# Fitting a helical minibinder to an XRE-family regulator

A surface that mixes hydrocarbon with charge poses two problems at once: a binder has to cover the nonpolar side chains without stranding the charged ones away from water. This site, on a Paraburkholderia transcriptional regulator with an XRE-family helix-turn-helix domain, was such a surface, mostly helical, with leucines and valines lying beside arginines and aspartates.

Target sequence: MRYESGPTIGARIAAARERREISQSALARAVGVTPTAISKLESGETQMLRADHLLRIAAELGADPVALVFGENSSEYQRIAGSWPDARSATFVGLKPRDRRLLSRLIETFIEHCTKTG

Starting binder, 65 residues: SIAELERELSPREKRAAVRSRAELRRGVRRVFREEGIDDPELERLGVNWLYFLYLKRVAARRAAQ

This is the structural model for those sequences.
Amino acid sequence: MRYESGPTIGARIAAARERREISQSALARAVGVTPTAISKLESGETQMLRADHLLRIAAELGADPVALVFGENSSEYQRIAGSWPDARSATFVGLKPRDRRLLSRLIETFIEHCTKTG
Amino acid sequence: SIAELERELSPREKRAAVRSRAELRRGVRRVFREEGIDDPELERLGVNWLYFLYLKRVAARRAAQ
Repeated sequence: MRYESGPTIGARIAAARERREISQSALARAVGVTPTAISKLESGETQMLRADHLLRIAAELGADPVALVFGENSSEYQRIAGSWPDARSATFVGLKPRDRRLLSRLIETFIEHCTKTG
Repeated sequence: SIAELERELSPREKRAAVRSRAELRRGVRRVFREEGIDDPELERLGVNWLYFLYLKRVAARRAAQ
């Protein structure tokens, strides 16, 4: 019960952003998108999110990308990712650039699969 | 765990999960090849991670319907 389940990835991003007291404009600048793009994502008007934007959002918010995507326990993620270099016991915040790129591409692969299979 | 999530799947969901795991595996392999990473154990863990995410998503979608 420690982790809240939001109805959408956008709602979970908004909650994490508000906890960090970061404005939508500040998050947009950090990610490289418009504030309108952040607003639409958080409200659920936009359902598609690029994997590199997800990882940048997670990094800026100090959030676990897995928790943002699923709204559930990152502990299952950490059990499975326990052998990954530098990623397995923490959020993506401290990742080396190559590892961030790898995880971004893996998340992108997952998101593309989910988009195609519904 | 993956095993726990798989036990909750219907027969139809189990068949879809087998297909999805294969598709995710192919995607992960492509990423590793393109990134120049030759680490089969890490590749397998990446596949398991994405398959776990898939199973969690199936469970979440069912709860939301």

The binder met the target mainly through its second and third helices. Every structure and effect described here was computed, and none was measured. Each candidate was built on the reference, meaning the best design up to that point, and compared with it.

## Leu42→Phe

In the starting binder, Leu42 on helix 3 only grazed the target's Leu102. Replacing it with phenylalanine was predicted to be advantageous, and this candidate became the reference. The ring lay against target Ala51, Asp52, Leu55 and Leu102, while binder Phe32 gained contact with target Leu106. The larger side chain probably filled space that leucine had left open, enough to offset binder Asp39 coming near the like-charged target Asp52.

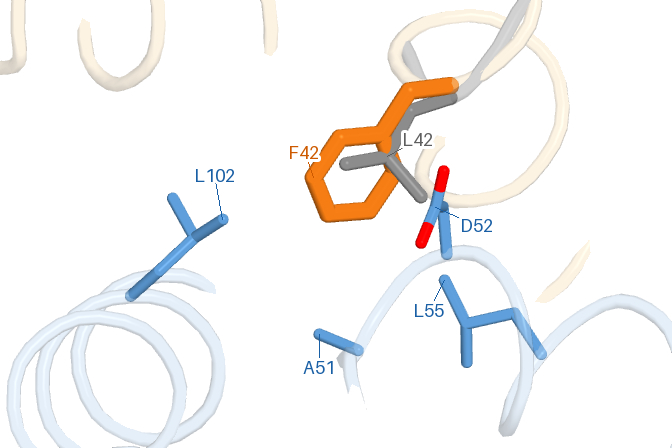
Leu42→Phe beside target Ala51, Asp52, Leu55 and Leu102, with the old binder laid onto the new pose, the old side chain gray, the new one orange and target residues blue. Each close-up shows one of several predicted models, with close polar atoms joined by dashes; the description keeps to bonds found in a majority of the models.

## Trp49→Phe

Further along helix 3, Trp49 spread across target Leu55, Pro65, Val66, Phe92, Leu103, Leu106 and Ile107. The predicted effect of phenylalanine was positive, and the mutation joined Phe42 in the reference. The smaller ring kept only Leu55, Pro65, Val66 and Ile107, and binder Lys56 gained a hydrogen bond to target Tyr77. Touching more residues need not mean fitting better: the indole may have been too bulky for the helix to settle comfortably.

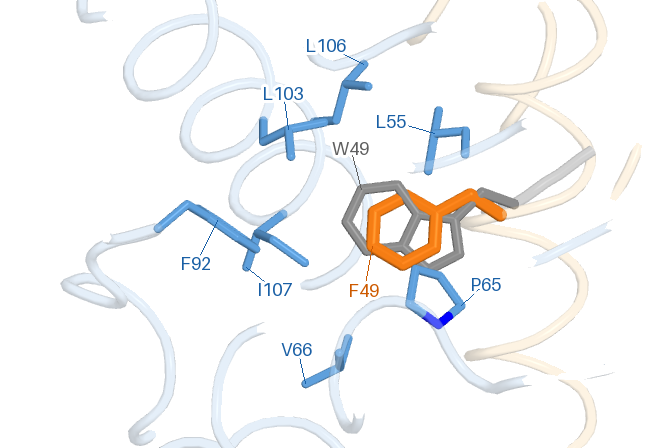
Trp49→Phe among target Leu55, Pro65, Val66, Phe92, Leu103, Leu106 and Ile107.

## Arg25→Glu + Lys56→Arg

Binder Arg25, on helix 2, had no persistent partner, whereas Lys56, on helix 3, paired with target Asp64 and hydrogen-bonded to Tyr77. Together the mutations were predicted to be damaging. Glu25 found no partner either, and the new arginine kept the salt bridge but not the hydrogen bond. This candidate alone could not apportion the blame.

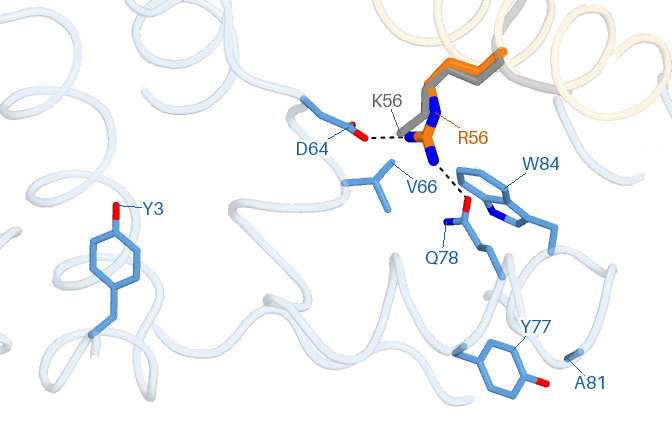
Lys56→Arg with nearby target residues, including Asp64, Val66 and Tyr77.

## Lys56→Arg

The next candidate changed only the binder lysine that linked target Asp64 and Tyr77. Its predicted effect was negative. This time arginine kept both links, but binder Glu41 lost its packing and salt bridge with the target's own Arg56. Arginine was thus unfavorable with or without Glu25, perhaps because its broad guanidinium group shifted how the helix sat.

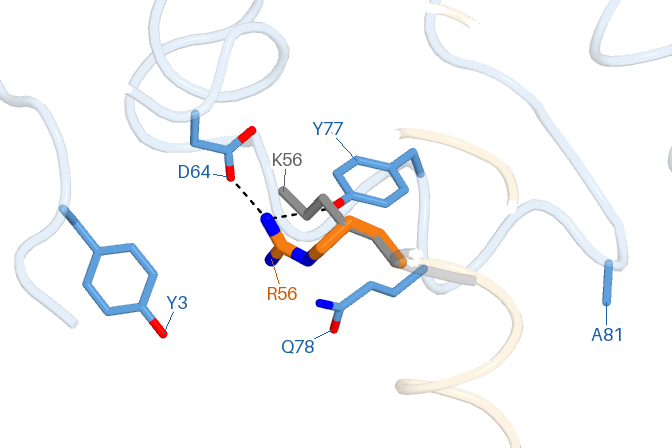
Lys56→Arg near target Tyr3, Asp64, Tyr77, Gln78 and Ala81.

## Phe52→His

Phe52, on the binder's third helix, rested against target Asp64. Histidine here was predicted to be damaging, and the reference stood. The imidazole touched Asp64, Pro65 and Val66, and binder Phe49 reached target Val69, but binder Lys56 lost its hydrogen bond to Tyr77. That loss may have mattered, though the contacts gave no clear explanation.

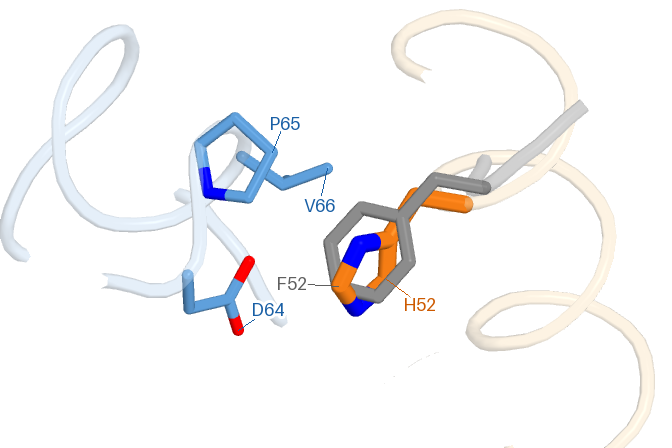
Phe52→His alongside target Asp64, Pro65 and Val66.

## Arg57→Met

Late in helix 3, binder Arg57 lay against target Trp84 and Cys114. Methionine, similarly flexible but uncharged, had a negative predicted effect. It kept Cys114 and traded Trp84 for Phe110. Arginine's reach and charged tip may have suited this spot better than a nonpolar chain.

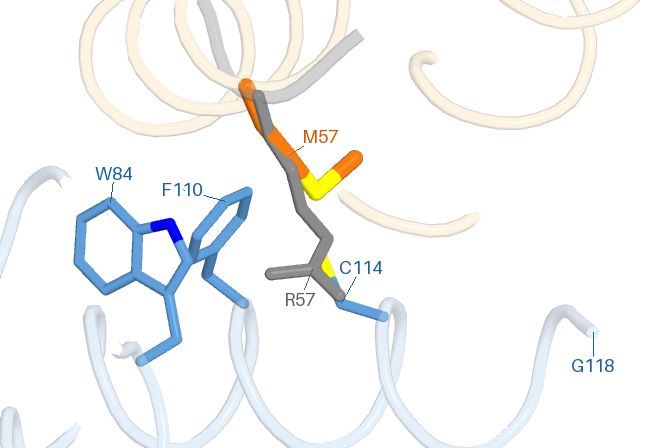
Arg57→Met with target Trp84, Phe110, Cys114 and Gly118.

## Phe42→Leu

This candidate restored the binder's original leucine in place of the ring that contacted target Ala51, Asp52, Leu55 and Leu102. The reversal was predicted to be severely damaging. Leucine touched only Asp52, and binder Phe32 lost target Leu106. With either tryptophan or phenylalanine at binder position 49, then, the ring at 42 was preferred, probably because it bridged two parts of the target.

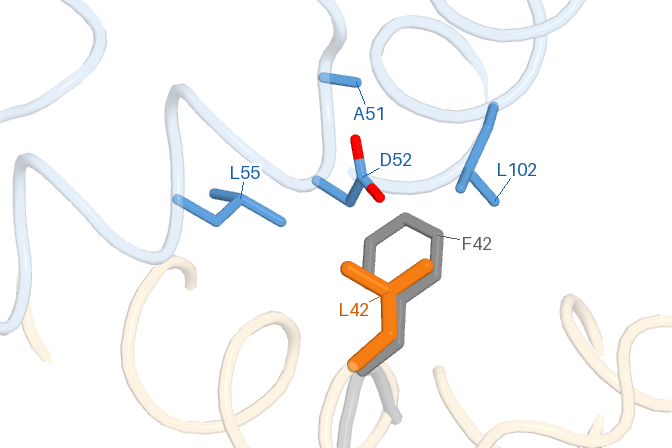
Phe42→Leu facing target Ala51, Asp52, Leu55 and Leu102.

## Arg57→Ile

Isoleucine was next to replace the binder arginine that lay on target Trp84 and Cys114. The predicted effect was strongly negative. The complex could not be modelled reliably, leaving no new contacts to interpret. Both replacements at this position removed the charge, and isoleucine's short, branched shape may have compounded the loss.

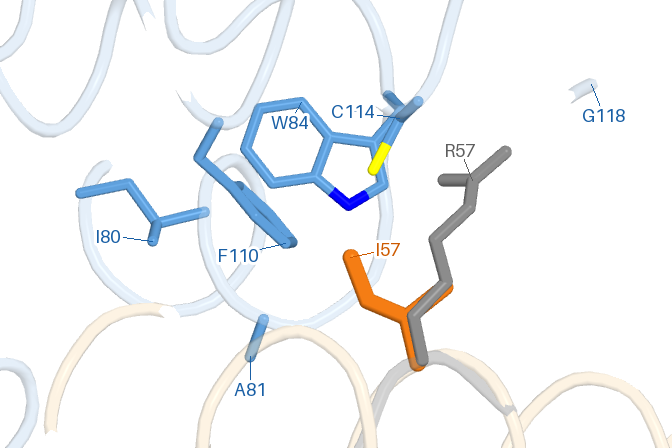
Arg57→Ile, with the variant laid onto the earlier design's pose, near target Trp84, Phe110 and Cys114.

## Leu45→Ile

Leu45, on binder helix 3, sat against target Leu55 and Arg56. Swapping it for its isomer was predicted to be highly damaging. Isoleucine kept both partners, but its neighbors were disturbed: binder Phe42 lost target Leu55, Phe49 lost Val66, and Phe52 moved from Asp64 to Pro65. Branching next to the backbone plausibly upset the packing along this whole face.

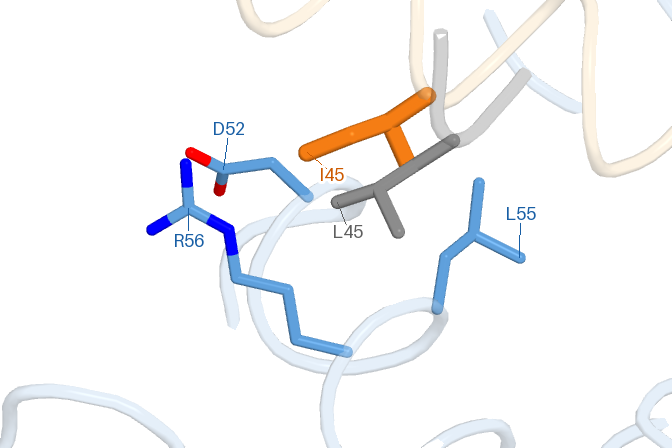
Leu45→Ile beside target Asp52, Leu55 and Arg56.

## Glu41→Trp

Near the start of helix 3, binder Glu41 leaned on target Arg56 and formed a salt bridge with it. Tryptophan had a large negative predicted effect, and no dependable binding geometry emerged. An indole can stack on arginine, but here that presumably could not replace the ion pair, or the ring did not fit.

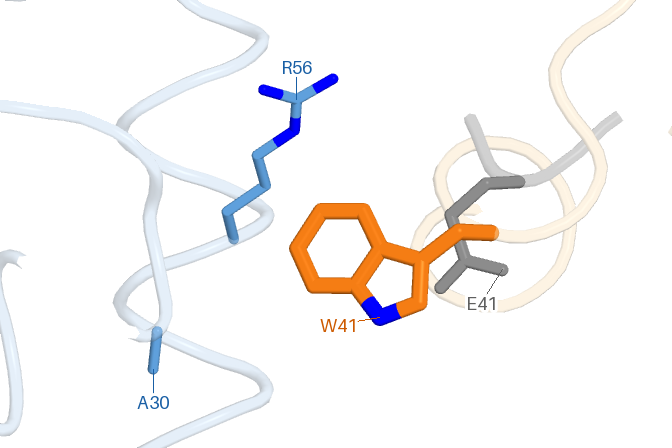
Glu41→Trp near target Ala30 and Arg56.

## Glu35→Tyr + Ile37→Ala

Binder Glu35, on helix 2, paired with target Arg101 and Arg105, and Ile37 in the following loop covered target Leu102. The double mutation was predicted to be very damaging, and the binder's placement became uncertain. Removing the carboxylate, shrinking the nonpolar cover, or both could have been responsible.

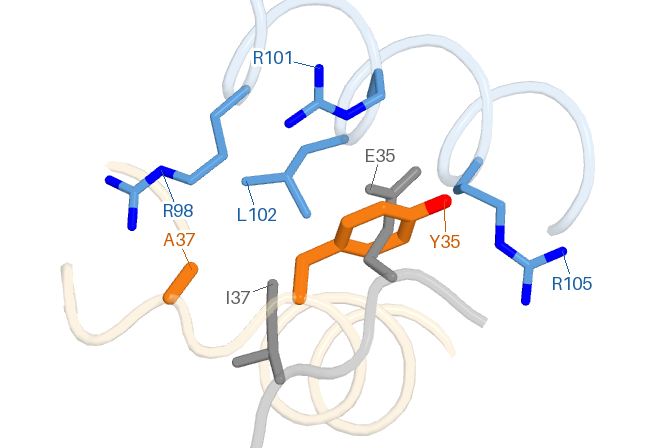
Glu35→Tyr + Ile37→Ala with target Arg98, Arg101, Leu102 and Arg105.

## Gly46→Ala + Phe52→His

On binder helix 3, Gly46 just brushed target Leu55, while Phe52 rested on Asp64. This pair was predicted to be advantageous and was carried forward as the new reference. Ala46 lightly touched Leu55 and Leu106, and His52 lay on Pro65 and Val66. Binder Arg30 gained a salt bridge to target Glu112, and Glu35 another to Arg98. Phe49 exchanged target Ile107 for Val69, while Phe32 lost Leu102 and Leu50 lost Phe110.

Histidine alone had been unfavorable on the same reference, so adding alanine made the difference, perhaps by steadying the helix and filling a small gap. Alanine was never tried alone, however, so whether histidine helped in its company remained open.

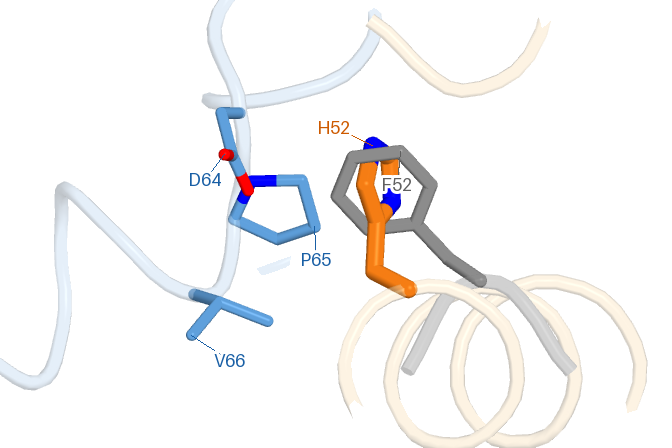
The Phe52→His part of the pair, next to target Asp64, Pro65 and Val66.

## Leu50→Gly

Binder Leu50, on helix 3, was in contact with target Leu106 and Thr109. For glycine, the predicted effect was sharply negative. It made only a faint contact with Phe110, and the changes spread: binder Ser20 lost its packing against target His113, Arg30 its salt bridge to Glu112, and Phe49 its contact with Val69. Glycine probably left a cavity and loosened the helix as well.

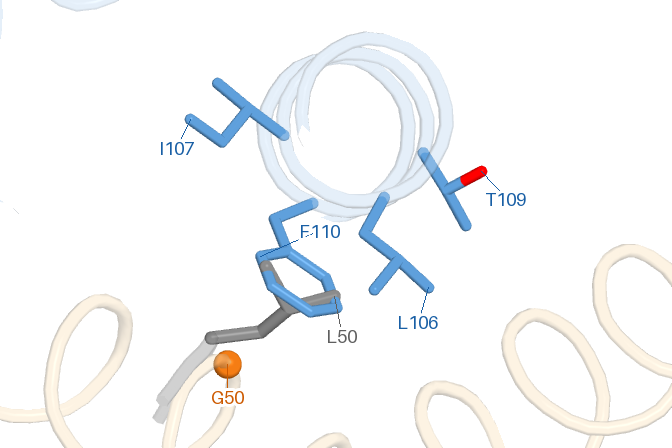
Leu50→Gly opposite target Leu106, Ile107, Thr109 and Phe110.

## Glu34→Lys + Ala46→Leu

Glu34, on binder helix 2, formed a salt bridge with target Arg105, and Ala46 sat just within reach of Leu55 and Leu106. Changing both was predicted to be severely damaging, with no trustworthy model of the complex. Lysine would have faced a like charge and leucine might have overfilled a narrow space, but the two effects could not be separated.

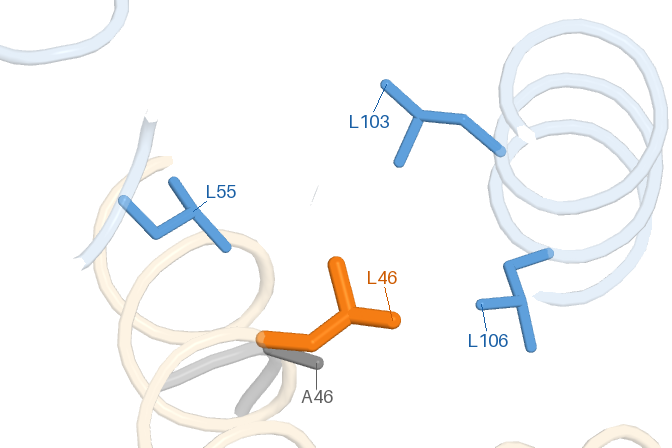
The Ala46→Leu part of the pair, near target Leu55, Leu103 and Leu106.

## Phe49→Glu + Ala60→Ser

The binder's Phe49 now contacted target Leu55, Pro65, Val66 and Val69, whereas Ala60, further down helix 3, only skimmed Arg79. The combined predicted effect was strongly negative. Glu49 retained just Pro65, Ser60 had no lasting partner, and the salt bridges to target Glu112 and Arg98 disappeared. Placing a carboxylate in a nonpolar patch was the likelier cause, although neither mutation was tested alone.

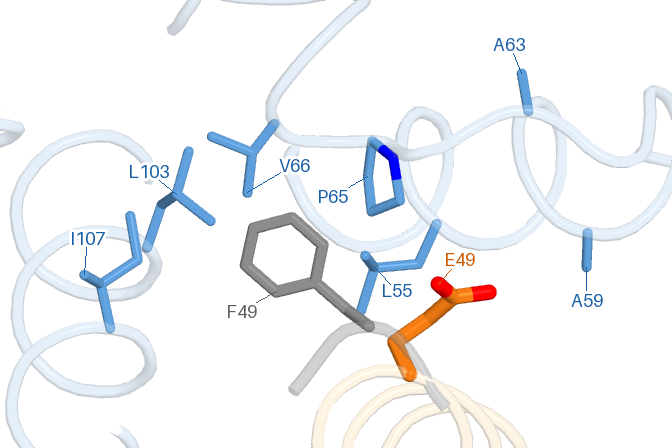
Phe49→Glu among target residues including Leu55, Pro65, Val66, Leu103 and Ile107.

## Glu34→Leu + Phe42→Tyr

This candidate altered binder Glu34, the partner of target Arg105, along with Phe42, which lay against Ala51, Asp52, Leu55 and Leu102. It was predicted to be damaging. Leu34 scarcely reached Arg105, Tyr42 lost Leu55, and binder Phe32 shifted from target Leu106 to Leu102. The missing ion pair and the added hydroxyl were both plausible causes.

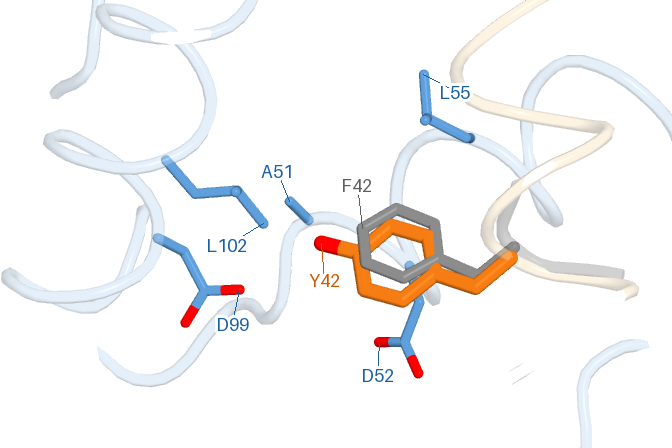
Phe42→Tyr with target Ala51, Asp52, Leu55, Asp99 and Leu102.

## Phe32→Asn

From binder helix 2, Phe32 pressed against target Leu106. Asparagine had a large negative predicted effect. It made no sustained contact with the target, binder Glu35 lost target Arg98, and His52 lost Val66. A short polar amide probably could neither cover the leucine nor support the surrounding packing.

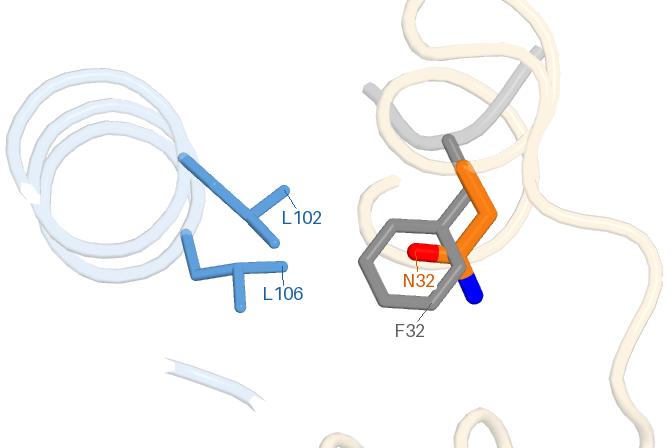
Phe32→Asn near target Leu102 and Leu106.

## Leu42→Phe + Gly46→Ala + Trp49→Phe + Phe52→His

The best design overall carried these four mutations, all on helix 3. Their combined predicted effect relative to the starting binder was strongly positive, and the interface was modelled with confidence.

Final binder: SIAELERELSPREKRAAVRSRAELRRGVRRVFREEGIDDPEFERLAVNFLYHLYLKRVAARRAAQ

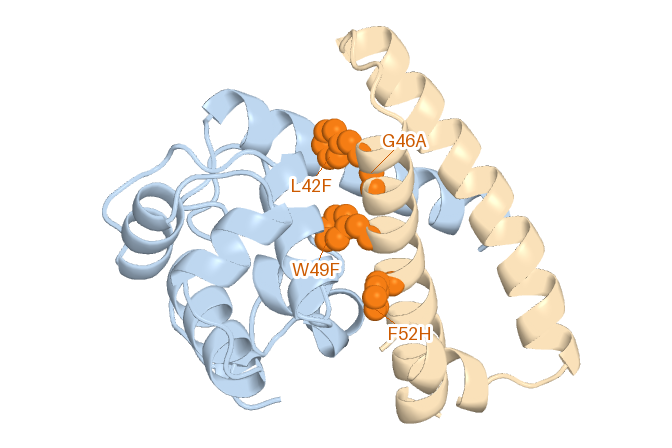
The whole final complex, with the target pale blue, the binder pale orange and side chains that differ from the start shown as orange spheres.

The predictions favored a closely fitted nonpolar center. On the binder, that meant phenylalanine at 42 to span target Leu55 and Leu102, leucine at 45 against Leu55 and Arg56, and phenylalanine at 49 over Leu55, Pro65, Val66 and Val69. Phe32 and Leu50 supplied the hydrophobic bulk against target Leu106. Alanine suited binder position 46 in combination with His52, which was unfavorable without it.

Around that center, the favored design matched the target's charges. Binder Glu34 and Glu35 faced the cluster of Arg98, Arg101 and Arg105, Glu41 paired with Arg56, Arg30 with Glu112, and Lys56 with Asp64. Binder position 57, beside target Cys114, did best as arginine. Binder Ser20, Glu23 and Leu24 contacted target His113 at both the start and the end, but were never varied.

The predictions argued against stripping hydrophobic bulk from binder positions 32, 42 and 50, and against giving up the acids that faced target arginines, although Glu34 and Glu35 were changed only in pairs. They also disfavored tryptophan at 49, as well as two seemingly conservative choices, isoleucine at 45 and arginine at 56: on this surface, shape appeared to matter as much as chemical class.